# Varying a nanobody against a dinitrogenase iron-molybdenum cofactor biosynthesis domain

The target is a dinitrogenase iron-molybdenum cofactor biosynthesis domain-containing protein from Bacteroidota.

Target sequence: MTKVAIPIEKDCLSTHFGLCSHYVVFTIEKSKVVEKVKVKPDFTAIEEFPQWLIGMGVTDVVTYKINPVLIPEFIKSKINVFVGTNQIAPDLLVADYINGKLKSNEEILNS

Starting nanobody, numbered sequentially along the chain: QVQLVESGGGLVQPGRSLRLSCAASGYSSSISLMAWYRQAPGKQRELVASIFFSRYTDYADSVKGRFTISRDNGKNTVYLQMNSLKPEDTAVYYCNVDYRDYWGQGTQVTVSS

Folding the sequences together gives this model.
Amino acid sequence: MTKVAIPIEKDCLSTHFGLCSHYVVFTIEKSKVVEKVKVKPDFTAIEEFPQWLIGMGVTDVVTYKINPVLIPEFIKSKINVFVGTNQIAPDLLVADYINGKLKSNEEILNS
Amino acid sequence: QVQLVESGGGLVQPGRSLRLSCAASGYSSSISLMAWYRQAPGKQRELVASIFFSRYTDYADSVKGRFTISRDNGKNTVYLQMNSLKPEDTAVYYCNVDYRDYWGQGTQVTVSS
Repeated sequence: MTKVAIPIEKDCLSTHFGLCSHYVVFTIEKSKVVEKVKVKPDFTAIEEFPQWLIGMGVTDVVTYKINPVLIPEFIKSKINVFVGTNQIAPDLLVADYINGKLKSNEEILNS
Repeated sequence: QVQLVESGGGLVQPGRSLRLSCAASGYSSSISLMAWYRQAPGKQRELVASIFFSRYTDYADSVKGRFTISRDNGKNTVYLQMNSLKPEDTAVYYCNVDYRDYWGQGTQVTVSS
């Protein structure tokens, strides 16, 4: 079972993980979205994100930018991260994820 | 069609080394994470090592210091250098991309005296 978390600002992918109005979490079974929920953390400290995502059963994060300190914690927790993806609506991003078309760009981590 | 092709397995004596490789093809986008799993007879498949792009690695405790994961820059190929092999490393080894439930045939590693 796959759960994909996407940070949202103004109905599209937020520029920064952790600096967004809310998150959308998609549950995917057999290449189909079976649940879509809107969630918002009640904390501000960056260190709390890994456990928050683990607690929701999140397996993947799709974002544009992310504080690189989070990436080792996500990988250790078996949470994959896609970075530098297109800043479009979350339903379109998750469709690209499911269809193997999601583009992830390592170069965003250098900025 | 997405394909994962593992190679480099074999029968070796304890203490010897093997280098596994895996080519991923049919992907239309870049791969964030590549990983190696293994499955011994009658056991569940377990994560052995993972590598995020060319930056961050993680290892199962049982292989730390003996195994090294790497990947080719800009290629969809992942490697596993396995040193100081032990009989308990005997398994079919599978590569994986982005933690997806998508598997090749694997490559057999047998460590026995």

All structures and binding changes here come from a model's predictions of each variant's interface, not from measurements.

## 1. Y99D

Checked in silico, Y99D looks like a large downgrade from the starting design, our first reference. In the binder's CDR3, Tyr99 rests against the target's Lys78 and Asn80. With aspartate, the model cannot place the nanobody reliably, suggesting that a negative charge near the lysine is no substitute for the ring.

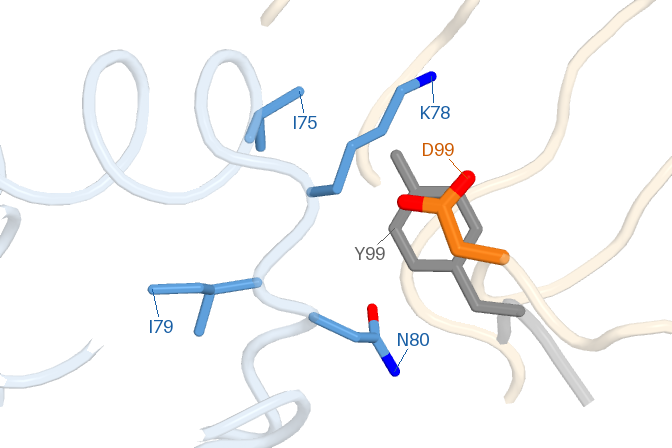
Y99D beside target Lys78 and Asn80, with the old side chain gray, the new one orange and target residues blue. Only one of the repeated predictions is pictured each time, with dashes for its possible hydrogen bonds; only those that persist from model to model count as bonds in the text.

## 2. S30Y

With S30Y, predicted affinity worsens. Ser30, in CDR1, grazes the target's Leu102, Lys103 and Ser104, whereas tyrosine finds no lasting contact. The ring may be too bulky to settle there.

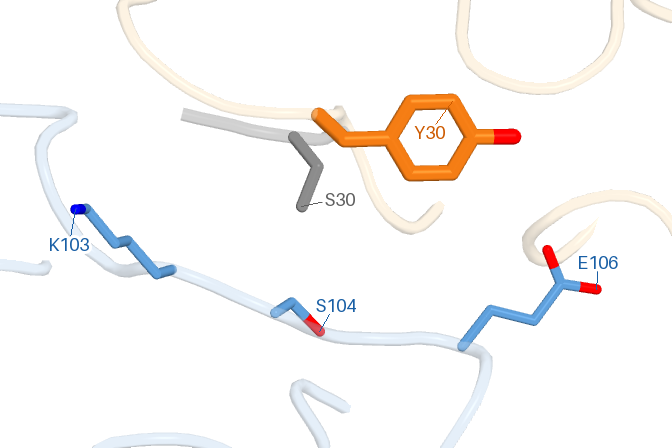
S30Y near target Lys103, Ser104 and Glu106.

## 3. S28N

The model classes S28N as affinity-neutral, so the reference stands. Ser28, in CDR1, hydrogen-bonds to the backbone of target Gly100, while asparagine only brushes Gly100 and Lys103. That bond appears dispensable.

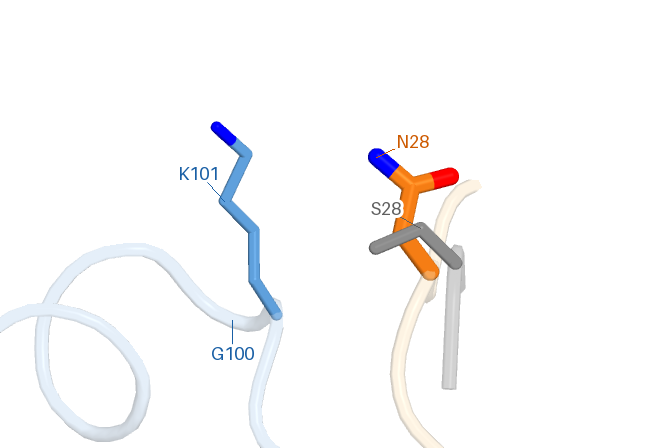
S28N beside target Gly100 and Lys101.

## 4. S30N

In silico, S30N looks like a wash and is not kept. Asparagine retains only a faint contact with target Ser104, and the binder's Ser32 loses its hydrogen bond to that residue. A modest polar side chain seems easier to accommodate here than tyrosine.

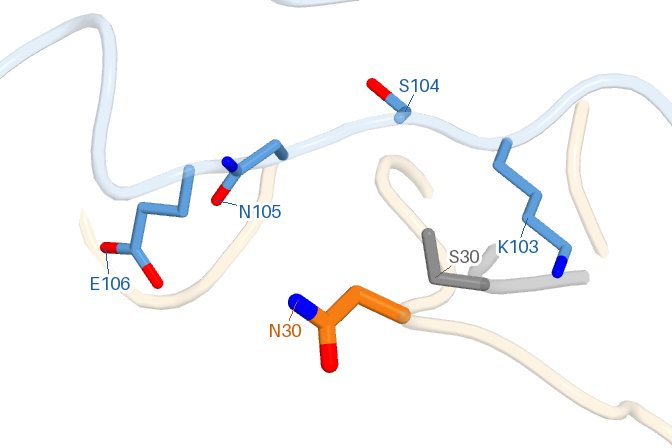
S30N near target Lys103, Ser104 and Glu106.

## 5. S29E

Predicted affinity holds steady with S29E, leaving the reference unchanged. Ser29, in CDR1, hydrogen-bonds to the backbone of target Gly100 and Leu102 and lies against Lys101 and Lys103. Glutamate keeps only the Lys103 packing, while the binder's Leu33 gains contact with target Asn80. That gain, or attraction to the lysine, may offset the lost bonds.

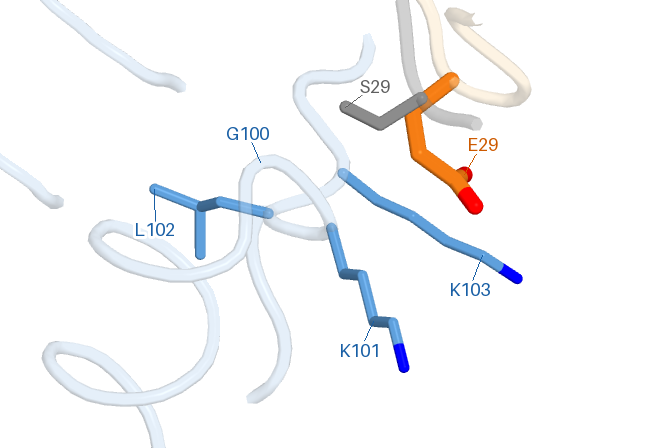
S29E beside the target loop from Gly100 to Lys103.

## 6. D98E

D98E is classed as affinity-enhancing in the prediction and becomes the reference. Asp98, in CDR3, hydrogen-bonds to target Asn80 and touches Phe82; the longer glutamate packs against both.

The binder's Tyr99 gains contact with target Ile79 and a hydrogen bond to the Ile75 backbone, and its Asp58 meets target Lys76, although its Ser32 and Arg100 each lose a hydrogen bond. With the charge unchanged, the extra length may let CDR3 sit better.

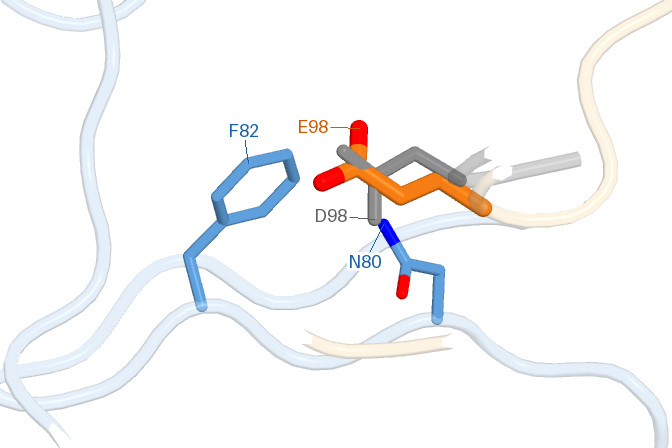
D98E beside target Asn80 and Phe82.

## 7. S28G/L33F

S28G/L33F looks like an upgrade in silico, and both mutations join D98E in the reference. Ser28 has only glancing contacts by now, whereas Gly28 hydrogen-bonds through its backbone to target Lys103. The binder's Ser29 also gains backbone bonds with target Gly100 and Lys101.

Further along CDR1, Leu33 packs against target Ile75, but Phe33 merely skims Asn80. Glycine's flexibility may help the loop fit, though neither mutation is tested alone.

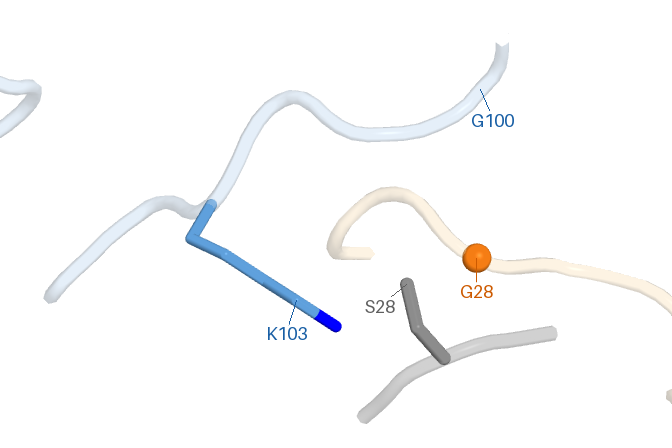
S28G beside target Gly100 and Lys103.

## 8. S29G/Y99S

With S29G/Y99S, predicted affinity falls sharply. Ser29 hydrogen-bonds to the target backbone from Gly100 to Leu102, and glycine keeps just the main-chain bond with Gly100. Meanwhile, Ser99 scarcely reaches target Asn80, where tyrosine covers both it and Lys78. Two contact sites shrink together, so either could be responsible.

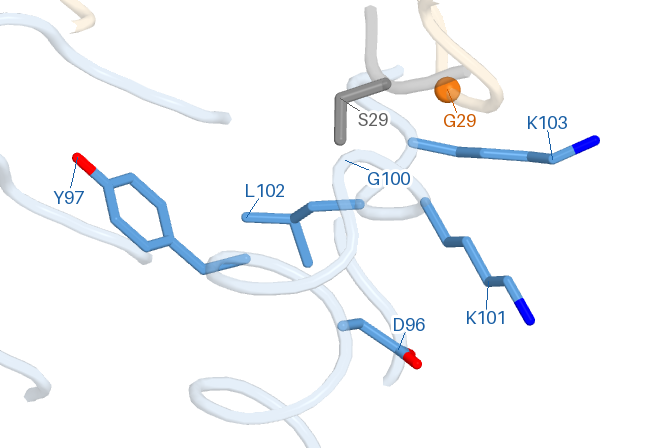
S29G near target Tyr97 and the loop from Gly100 to Lys103.

## 9. R55N

The model classes R55N as strongly affinity-reducing. Arg55, in CDR2, forms a salt bridge with target Glu106, lies against Leu109 and hydrogen-bonds to Asn110. Asparagine, short and neutral, holds none of these, so reach and perhaps charge seem important. The binder's Glu98 also ends up near the like-charged target Asp60.

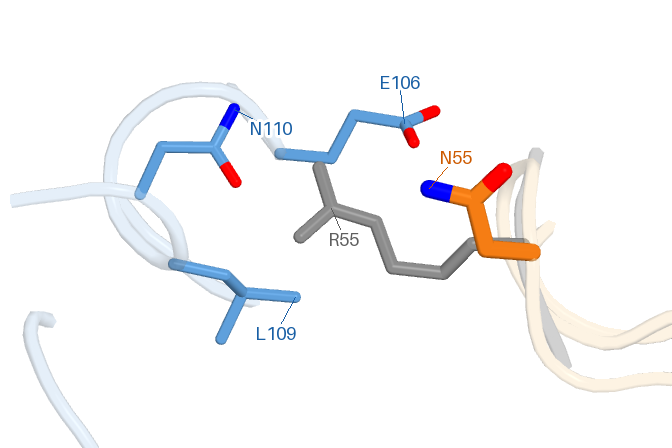
R55N facing target Glu106, Leu109 and Asn110.

## 10. S29D/S30I

Checked in silico, S29D/S30I looks like a severe downgrade. In the reference, these serines hydrogen-bond along the target backbone at Gly100 to Leu102 and at Ser104. The variant has no dependable binding pose. Aspartate may be repelled by backbone carbonyls, or branched isoleucine may crowd the loop, but their effects cannot be separated.

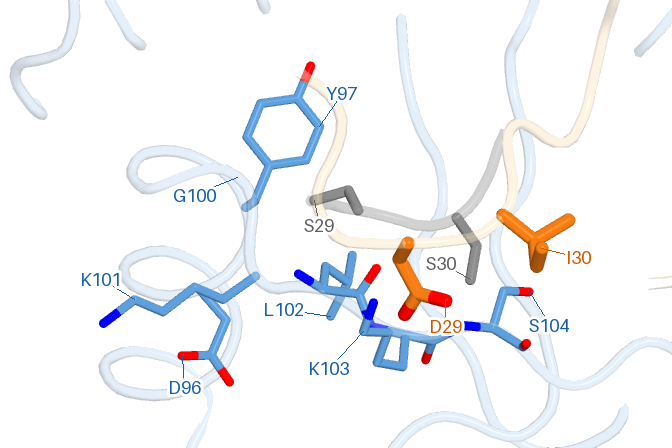
S29D/S30I laid onto the earlier design's pose, beside target residues Gly100 to Ser104.

## 11. E98P

Predicted affinity drops steeply with E98P. Glu98 hydrogen-bonds to target Asn80, while proline only grazes Ile75 and Lys78. The nanobody shifts, and despite new contacts from its Ser32 and Phe33, its Ser29 loses bonds to target Gly100 and Lys101. Proline's rigid backbone may distort CDR3, with effects reaching CDR1.

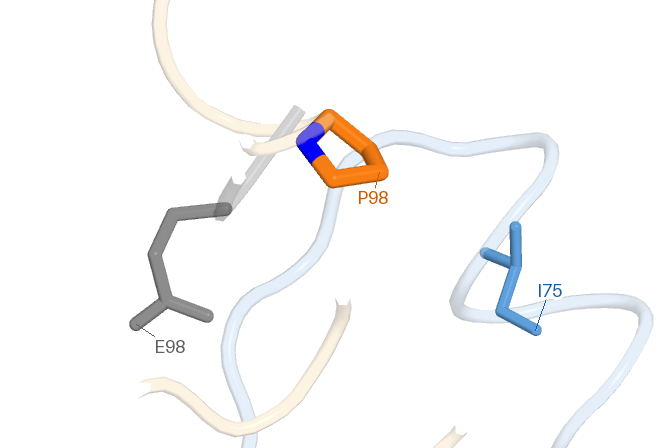
E98P near target Ile75, with the old binder laid onto the new pose.

## 12. F53N/R100I

F53N/R100I is predicted to be strongly affinity-reducing. Phe53, in CDR2, packs against the target's Val81, Val83, Glu106 and Leu109, while the binder's Arg100, in CDR3, has no stable contact. The variant cannot be placed with confidence. Removing a ring from a largely hydrophobic patch is the likelier cause, though R100I may contribute.

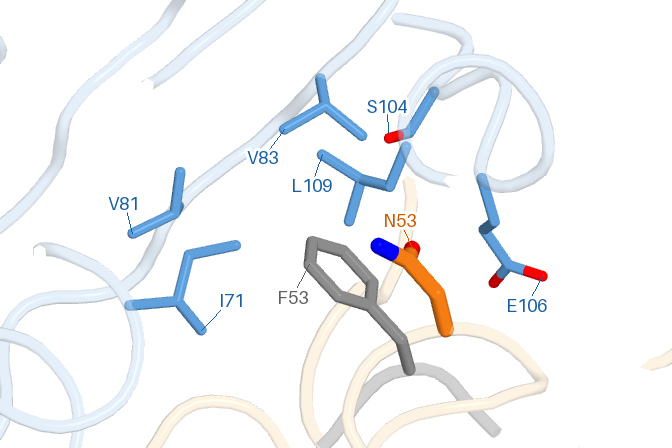
F53N among target Val81, Val83, Glu106 and Leu109.

## 13. S29N

In silico, S29N looks like an upgrade, and it becomes the reference. Like serine, asparagine touches target Gly100 and Leu102 and bonds to the Lys101 and Leu102 backbone. It gives up the bonds to Gly100 but reaches Phe82 and Tyr97, bonding to the latter's backbone too. A neutral amide, able to donate hydrogen bonds from farther out, seems well suited to this loop.

The binder's Ser30 gains contact with target Phe82, and its Ser32 bonds to Asn80. The gain comes even though its Arg55 loses the salt bridge to target Glu106.

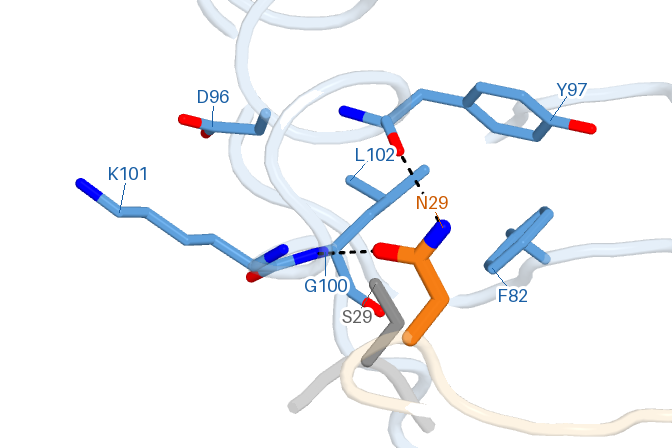
S29N beside target Phe82, Tyr97, Gly100 and Leu102.

## 14. N29S/F52L

With N29S/F52L, predicted affinity declines. Restoring Ser29 gives up target Phe82 and Tyr97. In CDR2, Phe52 covers target Ile71, Ile75 and Val81, and the smaller leucine misses Ile71. The reversion undoes the preceding gain and could explain the result alone, so leucine's cost is uncertain.

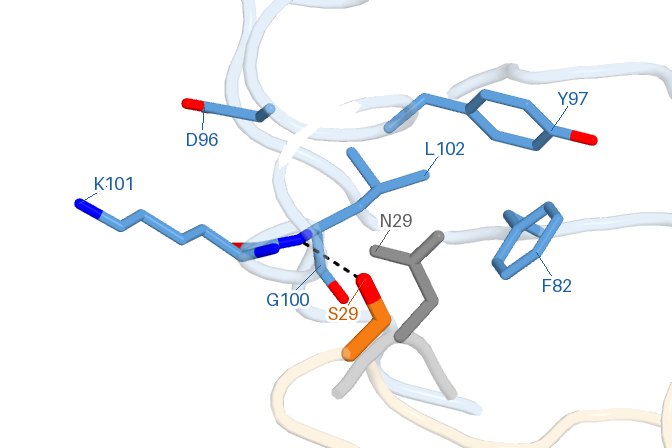
N29S beside target Phe82, Tyr97, Gly100 and Leu102.

## 15. Y99H

The model classes Y99H as affinity-reducing. Tyr99 now spans target Lys78, Ile79 and Asn80, whereas histidine reaches only Lys78. The binder's Phe53 and Tyr56 also lose contact with target Val81 and Ile75, respectively. A smaller, more polar ring appears to be only a partial substitute.

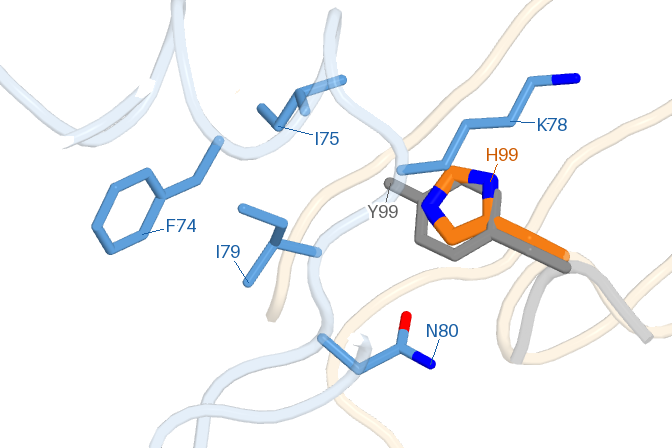
Y99H beside target Lys78, Ile79 and Asn80.

## 16. Y99S

Checked in silico, Y99S looks like a major downgrade. Serine also keeps only target Lys78, with the same CDR2 losses. The contacts do not explain why it fares worse than histidine, but the results with aspartate, histidine and serine together suggest that a broad ring matters here.

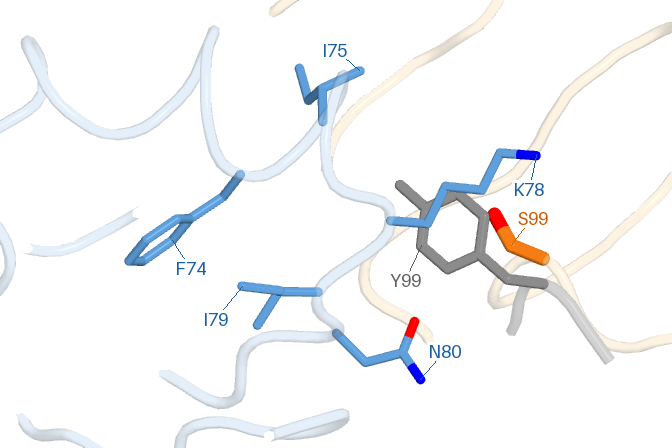
Y99S beside target Lys78, Ile79 and Asn80.

## 17. S54G

Predicted affinity worsens with S54G. Ser54, in CDR2, hydrogen-bonds to target Glu106 through both its backbone and its hydroxyl. Glycine hardly touches that residue. Losing the hydroxyl and loosening the loop probably remove a useful hold on the carboxylate.

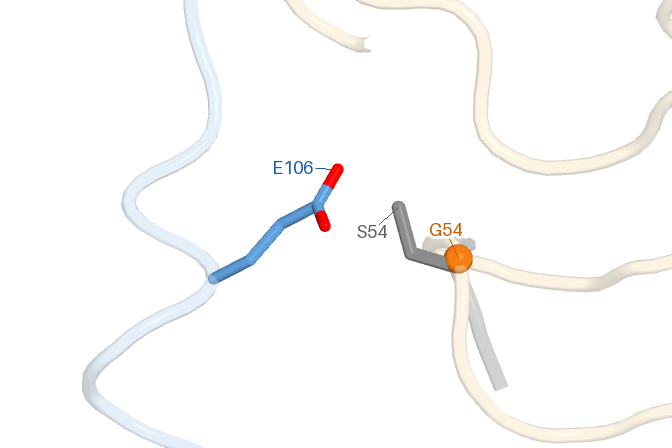
S54G beside target Glu106.

## 18. F33E

F33E is classed as affinity-neutral in the prediction and is not kept. Phenylalanine and glutamate both just brush target Asn80. Tolerance of such different side chains suggests that position 33 contributes little, and hints that Gly28 matters more in S28G/L33F.

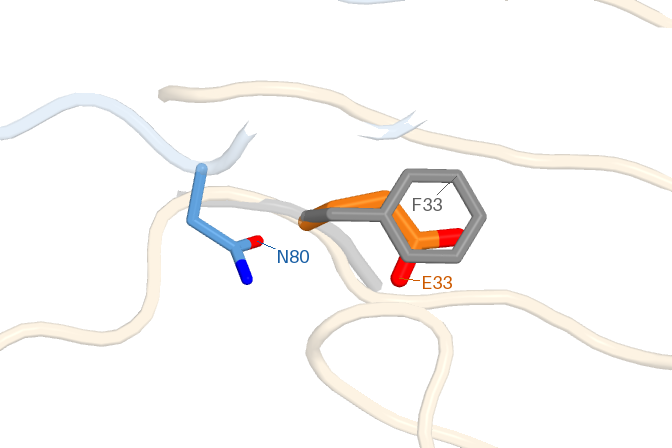
F33E beside target Asn80.

## What this target wants from a binder

The best design carries S28G/S29N/L33F/D98E. It has a confidently modelled interface and is predicted to bind far better than the starting nanobody.

Final sequence: QVQLVESGGGLVQPGRSLRLSCAASGYGNSISFMAWYRQAPGKQRELVASIFFSRYTDYADSVKGRFTISRDNGKNTVYLQMNSLKPEDTAVYYCNVEYRDYWGQGTQVTVSS

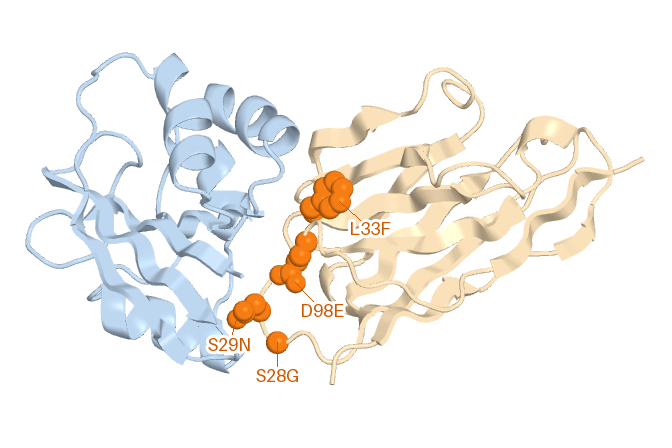
The final complex, with the target pale blue, the binder pale orange and side chains that differ from the start as orange spheres.

In CDR1, the predictions favor compact residues that hydrogen-bond along the target's Tyr97 to Ser104 stretch: Gly28, Ser30 and especially Asn29. Position 33 appears permissive.

In CDR2, they favor keeping Phe52, Phe53 and Tyr56 over the hydrophobic surface formed by target Ile71, Ile75, Val81, Val83 and Leu109, although none of these rings is tested alone. Alongside them, Ser54 supplies hydrogen bonds to target Glu106, and the long Arg55 reaches Leu109 and Asn110.

In CDR3, they favor glutamate at 98, against target Asn80, and tyrosine at 99, across Lys78 to Asn80.

The changes to avoid, by these predictions, are a bulky ring at 30, aspartate at 29 paired with isoleucine at 30, glycine at 54, shortening Arg55 to asparagine, proline at 98, and smaller polar replacements for Tyr99.